# Editing a minibinder against a Bacteroidota acyl-CoA-binding protein

Our target was an acyl-CoA-binding protein from Bacteroidota.

Target sequence: MTIEEQFEIAKQKILTLEEKPGNETMLELYRFNKQAIVGDLNIDPPKMFDFVAAAKYNAWKSVTGMSREEAMSKYINLVETLTENKRKMY

Starting minibinder: SLAGLSEADLKELVEALRRFKNGELGESDEPALQKLAYVLSESAKEAYEAGKLSEAVYRVFAKQLKDPSKMREYLENVDIDGLIEEIERLL

In silico complex, binder last:
Amino acid sequence: MTIEEQFEIAKQKILTLEEKPGNETMLELYRFNKQAIVGDLNIDPPKMFDFVAAAKYNAWKSVTGMSREEAMSKYINLVETLTENKRKMY
Amino acid sequence: SLAGLSEADLKELVEALRRFKNGELGESDEPALQKLAYVLSESAKEAYEAGKLSEAVYRVFAKQLKDPSKMREYLENVDIDGLIEEIERLL
Repeated sequence: MTIEEQFEIAKQKILTLEEKPGNETMLELYRFNKQAIVGDLNIDPPKMFDFVAAAKYNAWKSVTGMSREEAMSKYINLVETLTENKRKMY
Repeated sequence: SLAGLSEADLKELVEALRRFKNGELGESDEPALQKLAYVLSESAKEAYEAGKLSEAVYRVFAKQLKDPSKMREYLENVDIDGLIEEIERLL
């Protein structure tokens, strides 16, 4: 199974979670997905008072230079951790 | 909001932001930046109370940006030209 196939499976797994991950985890998923799909940050800086856009912008900027394969791997590992934690919680 | 600042405060803030763009920000600009941090914290509080922000994001704007180094870091990641234009429309 290719890393691209594993990455697509991981994106589907995240949609099946009964509970939404916390915002910090959602920003981690966001940044690795953007880096994997688009590459380095390529948008203009957001308006100062658009707090959600600012958080997203900073998260994506923080992974500048990370390769597509590494970004996919980190995304897959994070989803795997989330699904393992769900199995351990009763 | 920015509209709640006096004309003198808005002018000081514009000058501080221009110095920031030029790498010339000094300790004399810290009062203006603290007023901006206060406006940000008030706006973030309103958004949080309206259910538009998580507690984690709100805490950044309410607490961490009062640290001058964190405020400077934030300014590196936002549209400074757009902010200056917005303030100038209030003058």

All the structures and binding effects that follow were predicted by computation, and none was measured at the bench.

## Round 1: F20L/D79N/L83S

We began with F20L/D79N/L83S. Binder F20 had no lasting contact, D79 made a backbone-to-backbone hydrogen bond with target P46, and L83 rested against target M48.

Predicted binding was essentially unchanged, so the starting design remained the running best. N79 kept the backbone bond, L20 stayed out of contact, and S83 still touched target M48 while adding a hydrogen bond to its backbone. Binder N77 lost contact with target Y57, so gains and losses may have cancelled.

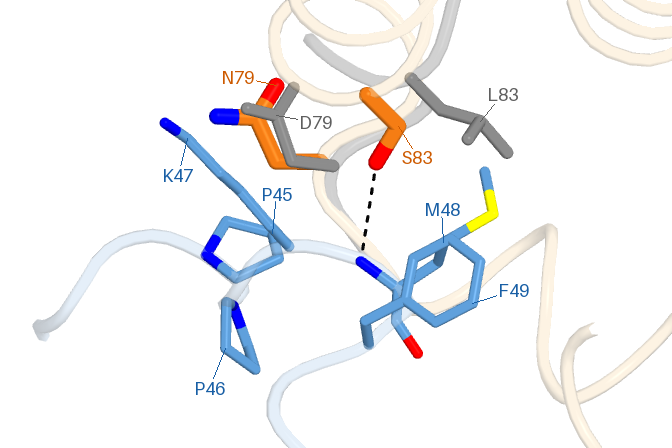
D79N/L83S beside target P45 through F49, with old side chains gray, new ones orange and target residues blue. The close-ups each come from a single predicted structure, whose polar contacts are dashed; the text follows the consensus of the predictions, so the two can differ.

## Round 2: L36A/S43K/K52I/Y74R

Next came L36A/S43K/K52I/Y74R. Binder L36 touched target M48, S43 lay against target F49 and F51, and K52 grazed target V52. Y74 contacted target M48 and A54 and hydrogen-bonded to the M48 backbone.

The variant ranked far worse, and its position on the target was uncertain. New positive charges beside hydrophobic residues, and the loss of the tyrosine, were plausible causes, though the edits could not be judged separately.

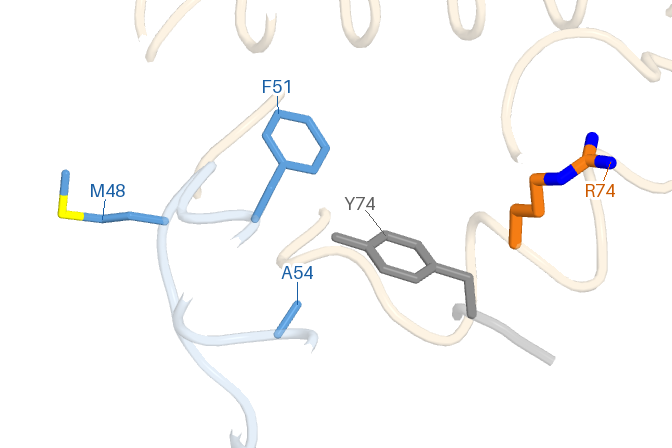
Y74R with target M48, F51 and A54.

## Round 3: L36I/L40I/V57A/K63E

L36I/L40I/V57A/K63E changed two leucines in the binder's second helix. Both touched target M48, and L40 also reached target F49 and F51. Binder V57 brushed F51, while K63 had no regular partner.

Predicted binding was weaker, and no reliable complex emerged. Isoleucine is about as hydrophobic as leucine but branches nearer the backbone, so shape may have mattered here, although the other edits could have contributed.

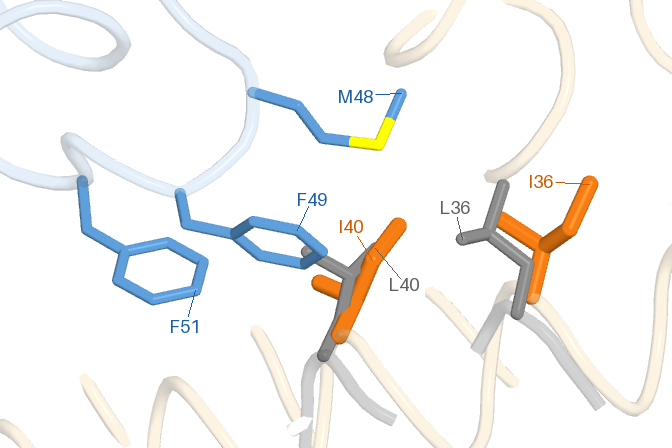
L36I/L40I with target M48, F49 and F51.

## Round 4: L36H/F61M/M71R

Before L36H/F61M/M71R, binder L36 sat against target M48, M71 just reached that same residue, and F61 met target F51.

This design was predicted to bind far more weakly and could not be placed with confidence. Polar groups around the target's methionine, the loss of an aromatic partner for its phenylalanine, or both could have been responsible.

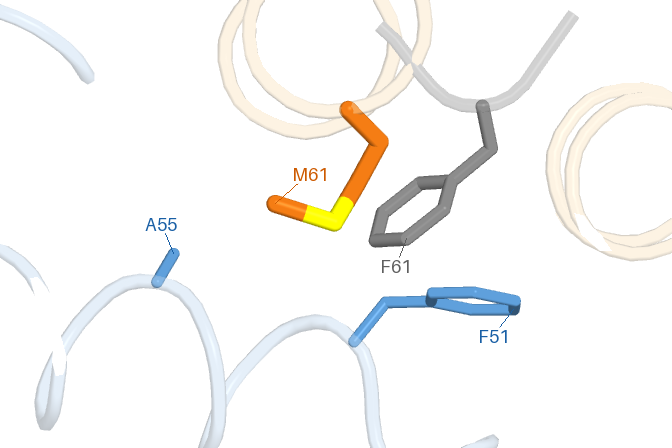
F61M with target F51 and A55.

## Round 5: V78T

The single edit V78T gave a hydroxyl to a binder loop position that leaned on target M48.

It ranked about the same and was not kept. Threonine, close to valine in shape, preserved the contact and hydrogen-bonded to the backbones of target P46 and M48. Why no gain? Perhaps those bonds only repaid the cost of taking polar groups out of water.

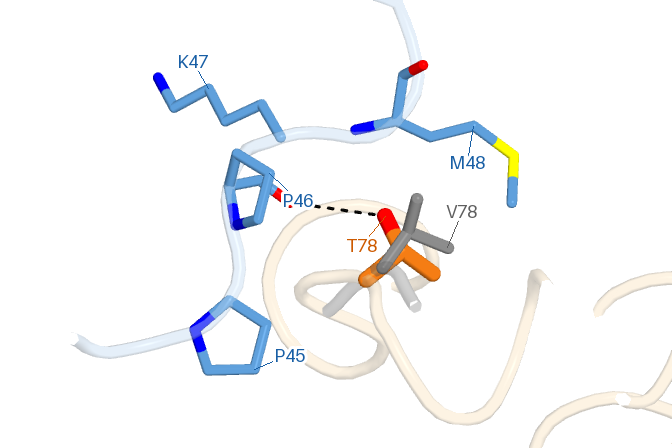
V78T with target P45, P46, K47 and M48.

## Round 6: S43W/K52W/V78L/G82E

S43W/K52W/V78L/G82E enlarged four binder residues. S43 had touched target F49 and F51, K52 had skimmed target V52, V78 had met target M48, and G82 had made no consistent contact.

Predicted binding was sharply reduced, leaving no trustworthy structure to inspect. Crowding was one possibility, particularly where tryptophan replaced a small serine already up against the target's rings.

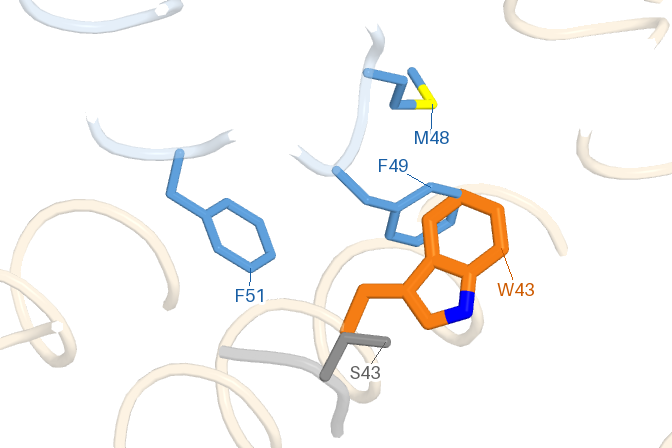
S43W laid onto the earlier design's pose, with target M48, F49 and F51.

## Round 7: D79F

D79F put an aromatic ring on the binder loop residue whose backbone bonded to target P46.

The design ranked worse, and its binding mode was unresolved. Even when a contact runs through the backbone, the side chain can matter: phenylalanine may have been left exposed, or may have altered the loop's shape.

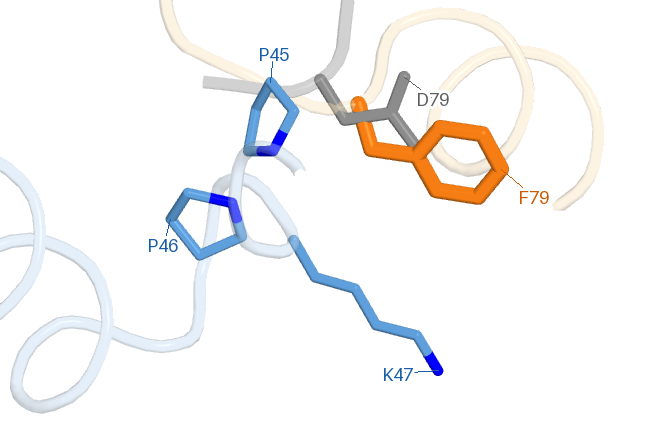
D79F with target P45, P46 and K47.

## Round 8: A56S/D79N/L83S/I87V

In A56S/D79N/L83S/I87V, two earlier edits returned in different company. Binder D79 had bonded to target P46 and L83 had touched target M48. A56 had grazed target E24, and I87 had lacked a stable contact.

Predicted binding improved, making this the running best. N79 held its backbone bond, and S83 again bonded to the backbone of target M48. V87 lightly touched M48, S56 had no steady partner, and binder L53 gained target V52. Since D79N/L83S had brought no gain alongside F20L, the difference presumably lay in A56S, I87V or keeping F20.

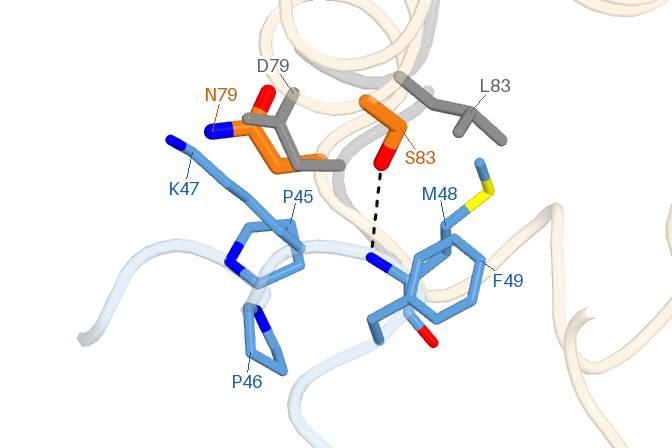
D79N/L83S with target P45 through F49.

## Round 9: V39F/L40F/F61L/N79L

On that new base came V39F/L40F/F61L/N79L. Binder V39 touched target F49, L40 spanned target M48, F49 and F51, and F61 met target F51 and A54. N79 carried the backbone bond to target P46.

Predicted binding was much weaker, with no dependable arrangement of the two chains. The first three edits all stayed hydrophobic, which hinted that fit mattered as well as greasiness, but a nonpolar residue at binder position 79 may also have hurt.

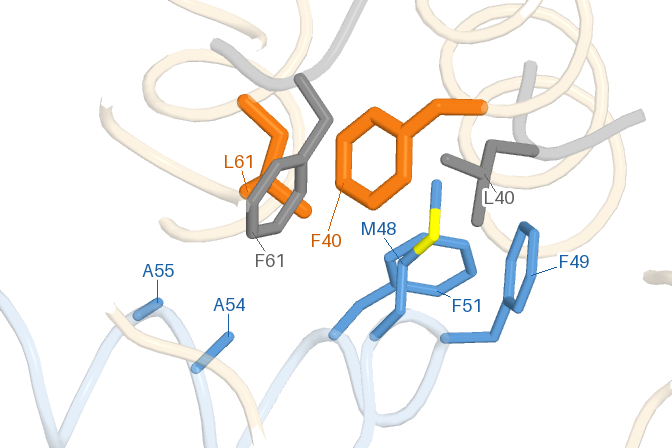
L40F/F61L with target M48, F49, F51, A54 and A55.

## Round 10: L65F

L65F changed a leucine in the binder's third helix that had no persistent contact with the target.

The variant was predicted to bind more tightly and became the running best. F65 now reached target F51, while elsewhere binder L17 gained target M48 and binder L53 lost target V52. Here we could credit a single edit. The larger ring probably closed a gap beside F51 that leucine could not fill.

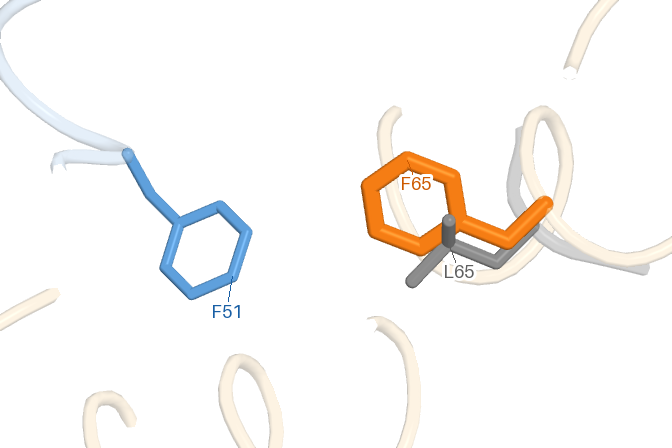
L65F with target F51.

## Round 11: F65M/Y74K/L75I/R89G

F65M/Y74K/L75I/R89G replaced binder F65 and Y74, both neighbours of target F51. Y74 also touched target M48 and A54 and bonded to the M48 backbone. Binder L75 brushed M48, and R89 sat near the similarly charged target K47.

The result ranked far worse, and its contacts could not be read reliably. Any relief of charge repulsion was likely outweighed by losing the aromatic rings and the tyrosine's hydrogen bond.

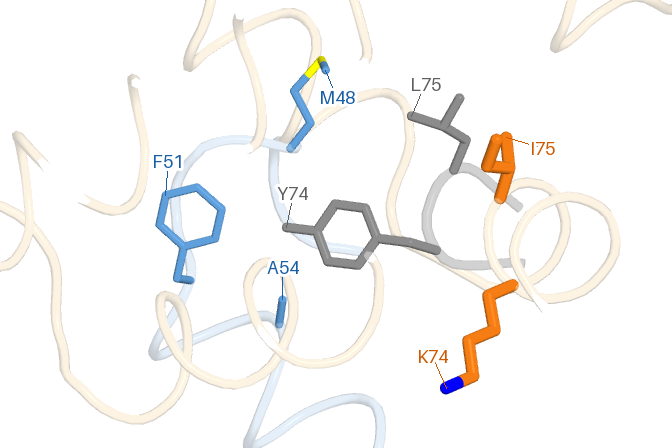
Y74K/L75I laid onto the earlier design's pose, with target M48, F51 and A54.

## Round 12: L17P/L75E/V78I/E86H

Then came L17P/L75E/V78I/E86H. Binder L17 and V78 lay against target M48, L75 touched it faintly, and E86 skimmed target K47 and F49.

Predicted binding was greatly reduced, and the complex was poorly defined. Proline could have disrupted the binder's first helix, and glutamate could have brought an unwelcome charge near the target's methionine, but neither was tested alone.

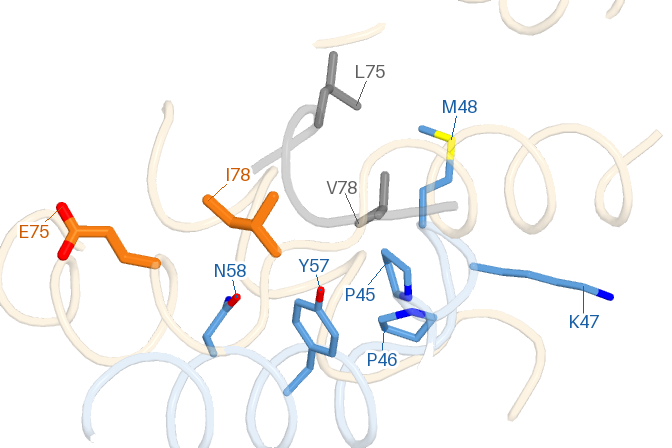
L75E/V78I laid onto the earlier design's pose, with target P45 through M48, Y57 and N58.

## Round 13: V78T

V78T appeared again, now on the design carrying F65, where binder V78 still touched target M48.

Once more, predicted binding was about the same, and the running best stood. T78 kept the M48 contact, this time without the added hydrogen bonds. The position seemed content with either small, branched side chain.

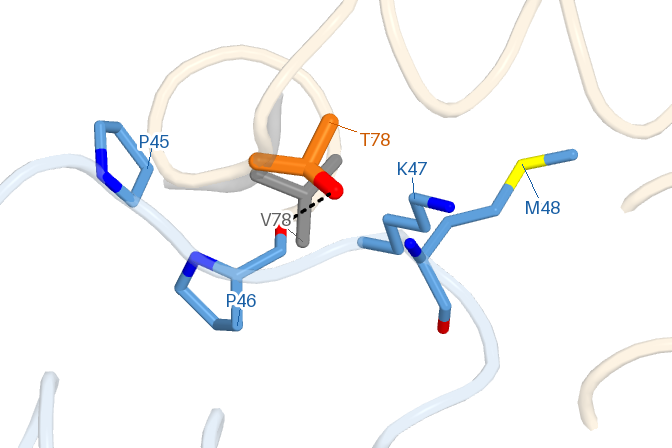
V78T beside target P45 through M48.

## Round 14: A47H

A47H enlarged an alanine in the binder's second helix that only just reached target F51.

The ranking hardly moved, and the edit was left behind. Histidine made fuller contact with F51, but binder L17 lost target M48, which may have offset it. Adding a neighbour for F51 was evidently no guarantee of a gain.

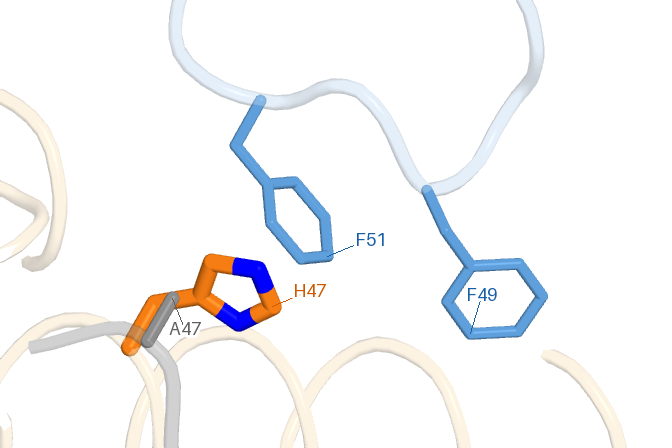
A47H with target F49 and F51.

## Round 15: L17M/A44S/N79R/E86A

Before L17M/A44S/N79R/E86A, binder L17 touched target M48, A44 met target F51, N79 bonded to target P46, and E86 grazed target K47 and F49.

Predicted binding was roughly unchanged, so none of these was carried forward. R79 kept the backbone bond and lay along target P45 and P46, while S44 retained F51. However, M17 only brushed target M48, A86 had no regular contact, binder Y74 stopped packing against M48, and binder S83 lost its hydrogen bond. Gains at the prolines may have balanced losses at the methionine.

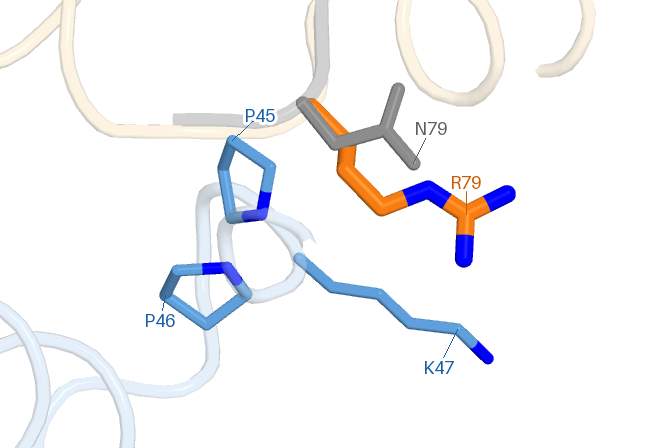
N79R with target P45, P46 and K47.

## Round 16: N77T

N77T altered a residue in the binder's fourth helix that rested on target Y57 and hydrogen-bonded to target K61.

This variant was predicted to bind more weakly. T77 made only glancing contact with target P45 and Y57, and the K61 bond was gone. Farther away, binder S54 lost a hydrogen bond to target N23 as binder S56 gained one to target E24. Threonine probably lacked the reach of asparagine's amide.

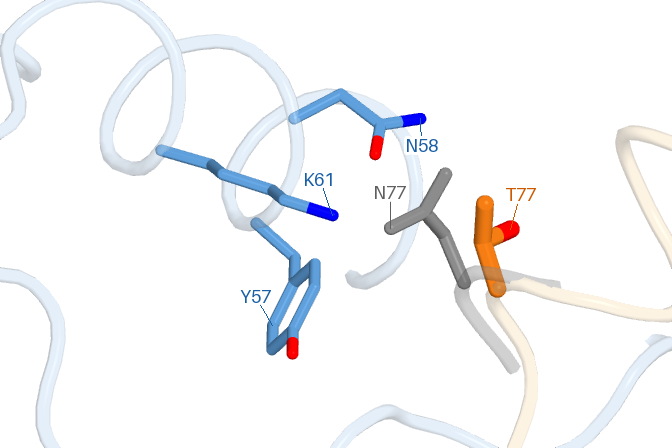
N77T with target Y57, N58 and K61.

## Round 17: A32P/E76K/V78T

A32P/E76K/V78T combined the edit at binder V78, which touched target M48, with changes at two positions lacking steady contacts.

It ranked better and took over as the running best. T78 still touched M48, and neither P32 nor K76 found a lasting partner, so the contacts did not explain the gain. Because V78T alone had been neutral, an indirect effect of the other edits on helix shape or overall charge seemed possible.

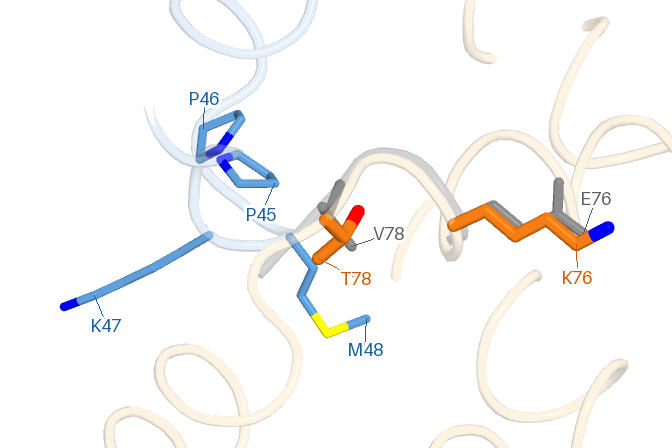
E76K/V78T with target P45, P46, K47 and M48.

## Round 18: L36A

L36A trimmed a binder leucine that by now made only slight contact with target M48.

Predicted binding was reduced. A36 had no stable contact, although binder T78 picked up target K47. The leucine may have supported the surrounding hydrophobic cluster, an idea consistent with the poorer ranking of every design that replaced it.

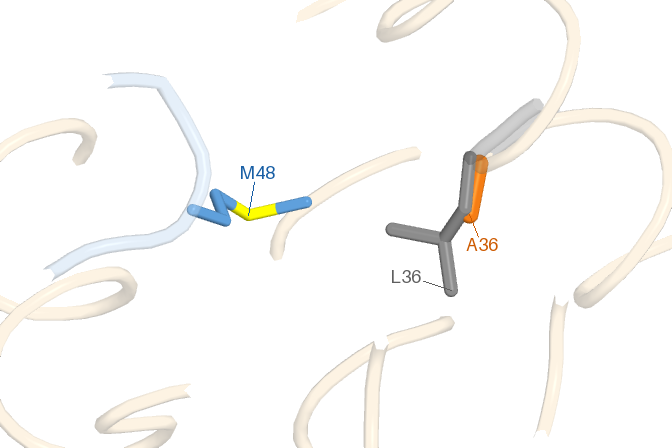
L36A with target M48.

## Round 19: N79K

N79K put a positive charge on the binder residue whose backbone paired with that of target P46.

The design ranked worse, even though K79 preserved the bond, and the contacts offered no explanation. Charge alone was a doubtful one, since arginine had been tolerated here, albeit alongside other edits.

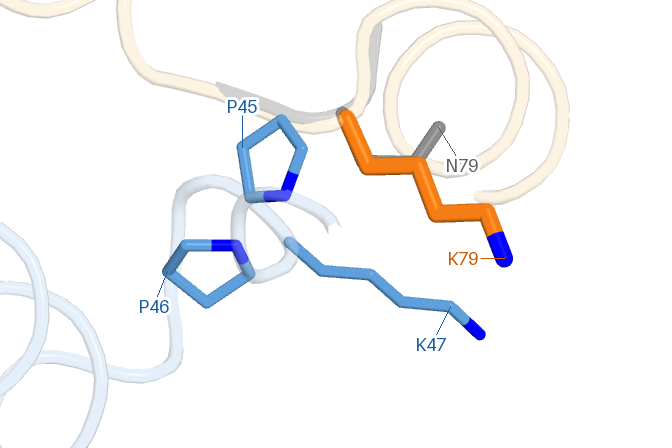
N79K with target P45, P46 and K47.

## The overall best and what this target wants

The overall best came from round 17. It carried A32P/A56S/L65F/E76K/V78T/D79N/L83S/I87V, ranked far better than the start, and had a confidently predicted interface.

Final minibinder: SLAGLSEADLKELVEALRRFKNGELGESDEPPLQKLAYVLSESAKEAYEAGKLSESVYRVFAKQFKDPSKMREYLKNTNIDGSIEEVERLL

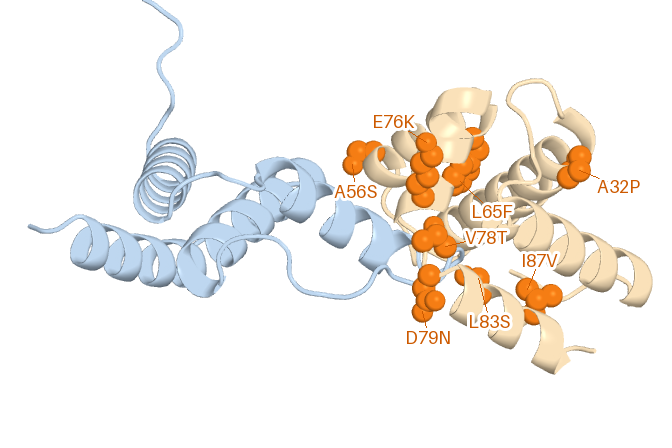
The whole final complex, with the target pale blue, the binder pale orange and side chains that differ from the start as orange spheres.

So what should we take away? The predictions favored a closely fitted, mostly hydrophobic surface around target M48, F49 and F51. Binder L40 touched all three, while L2, L13 and V39 covered target F49. The aromatic binder residues F61, F65 and Y74 gathered around target F51, with small S43 and A44 alongside. Near target M48, the favored binder residues were leucine at 36 and either valine or threonine at 78.

Around that patch, the predictions favored well-placed polar contacts: binder Y74 and S83 bonding to the backbone of target M48, binder N79 pairing with the backbone of target P46, and binder N77 reaching target K61.

Single edits argued against shortening binder L36, putting threonine at 77, or putting phenylalanine or lysine at 79. Combined edits warned, less specifically, against bringing charge into the hydrophobic patch, removing its aromatic rings, or enlarging residues such as binder L40 and S43. Added bulk was favored at binder position 65, where a ring could reach target F51 from a previously unused position.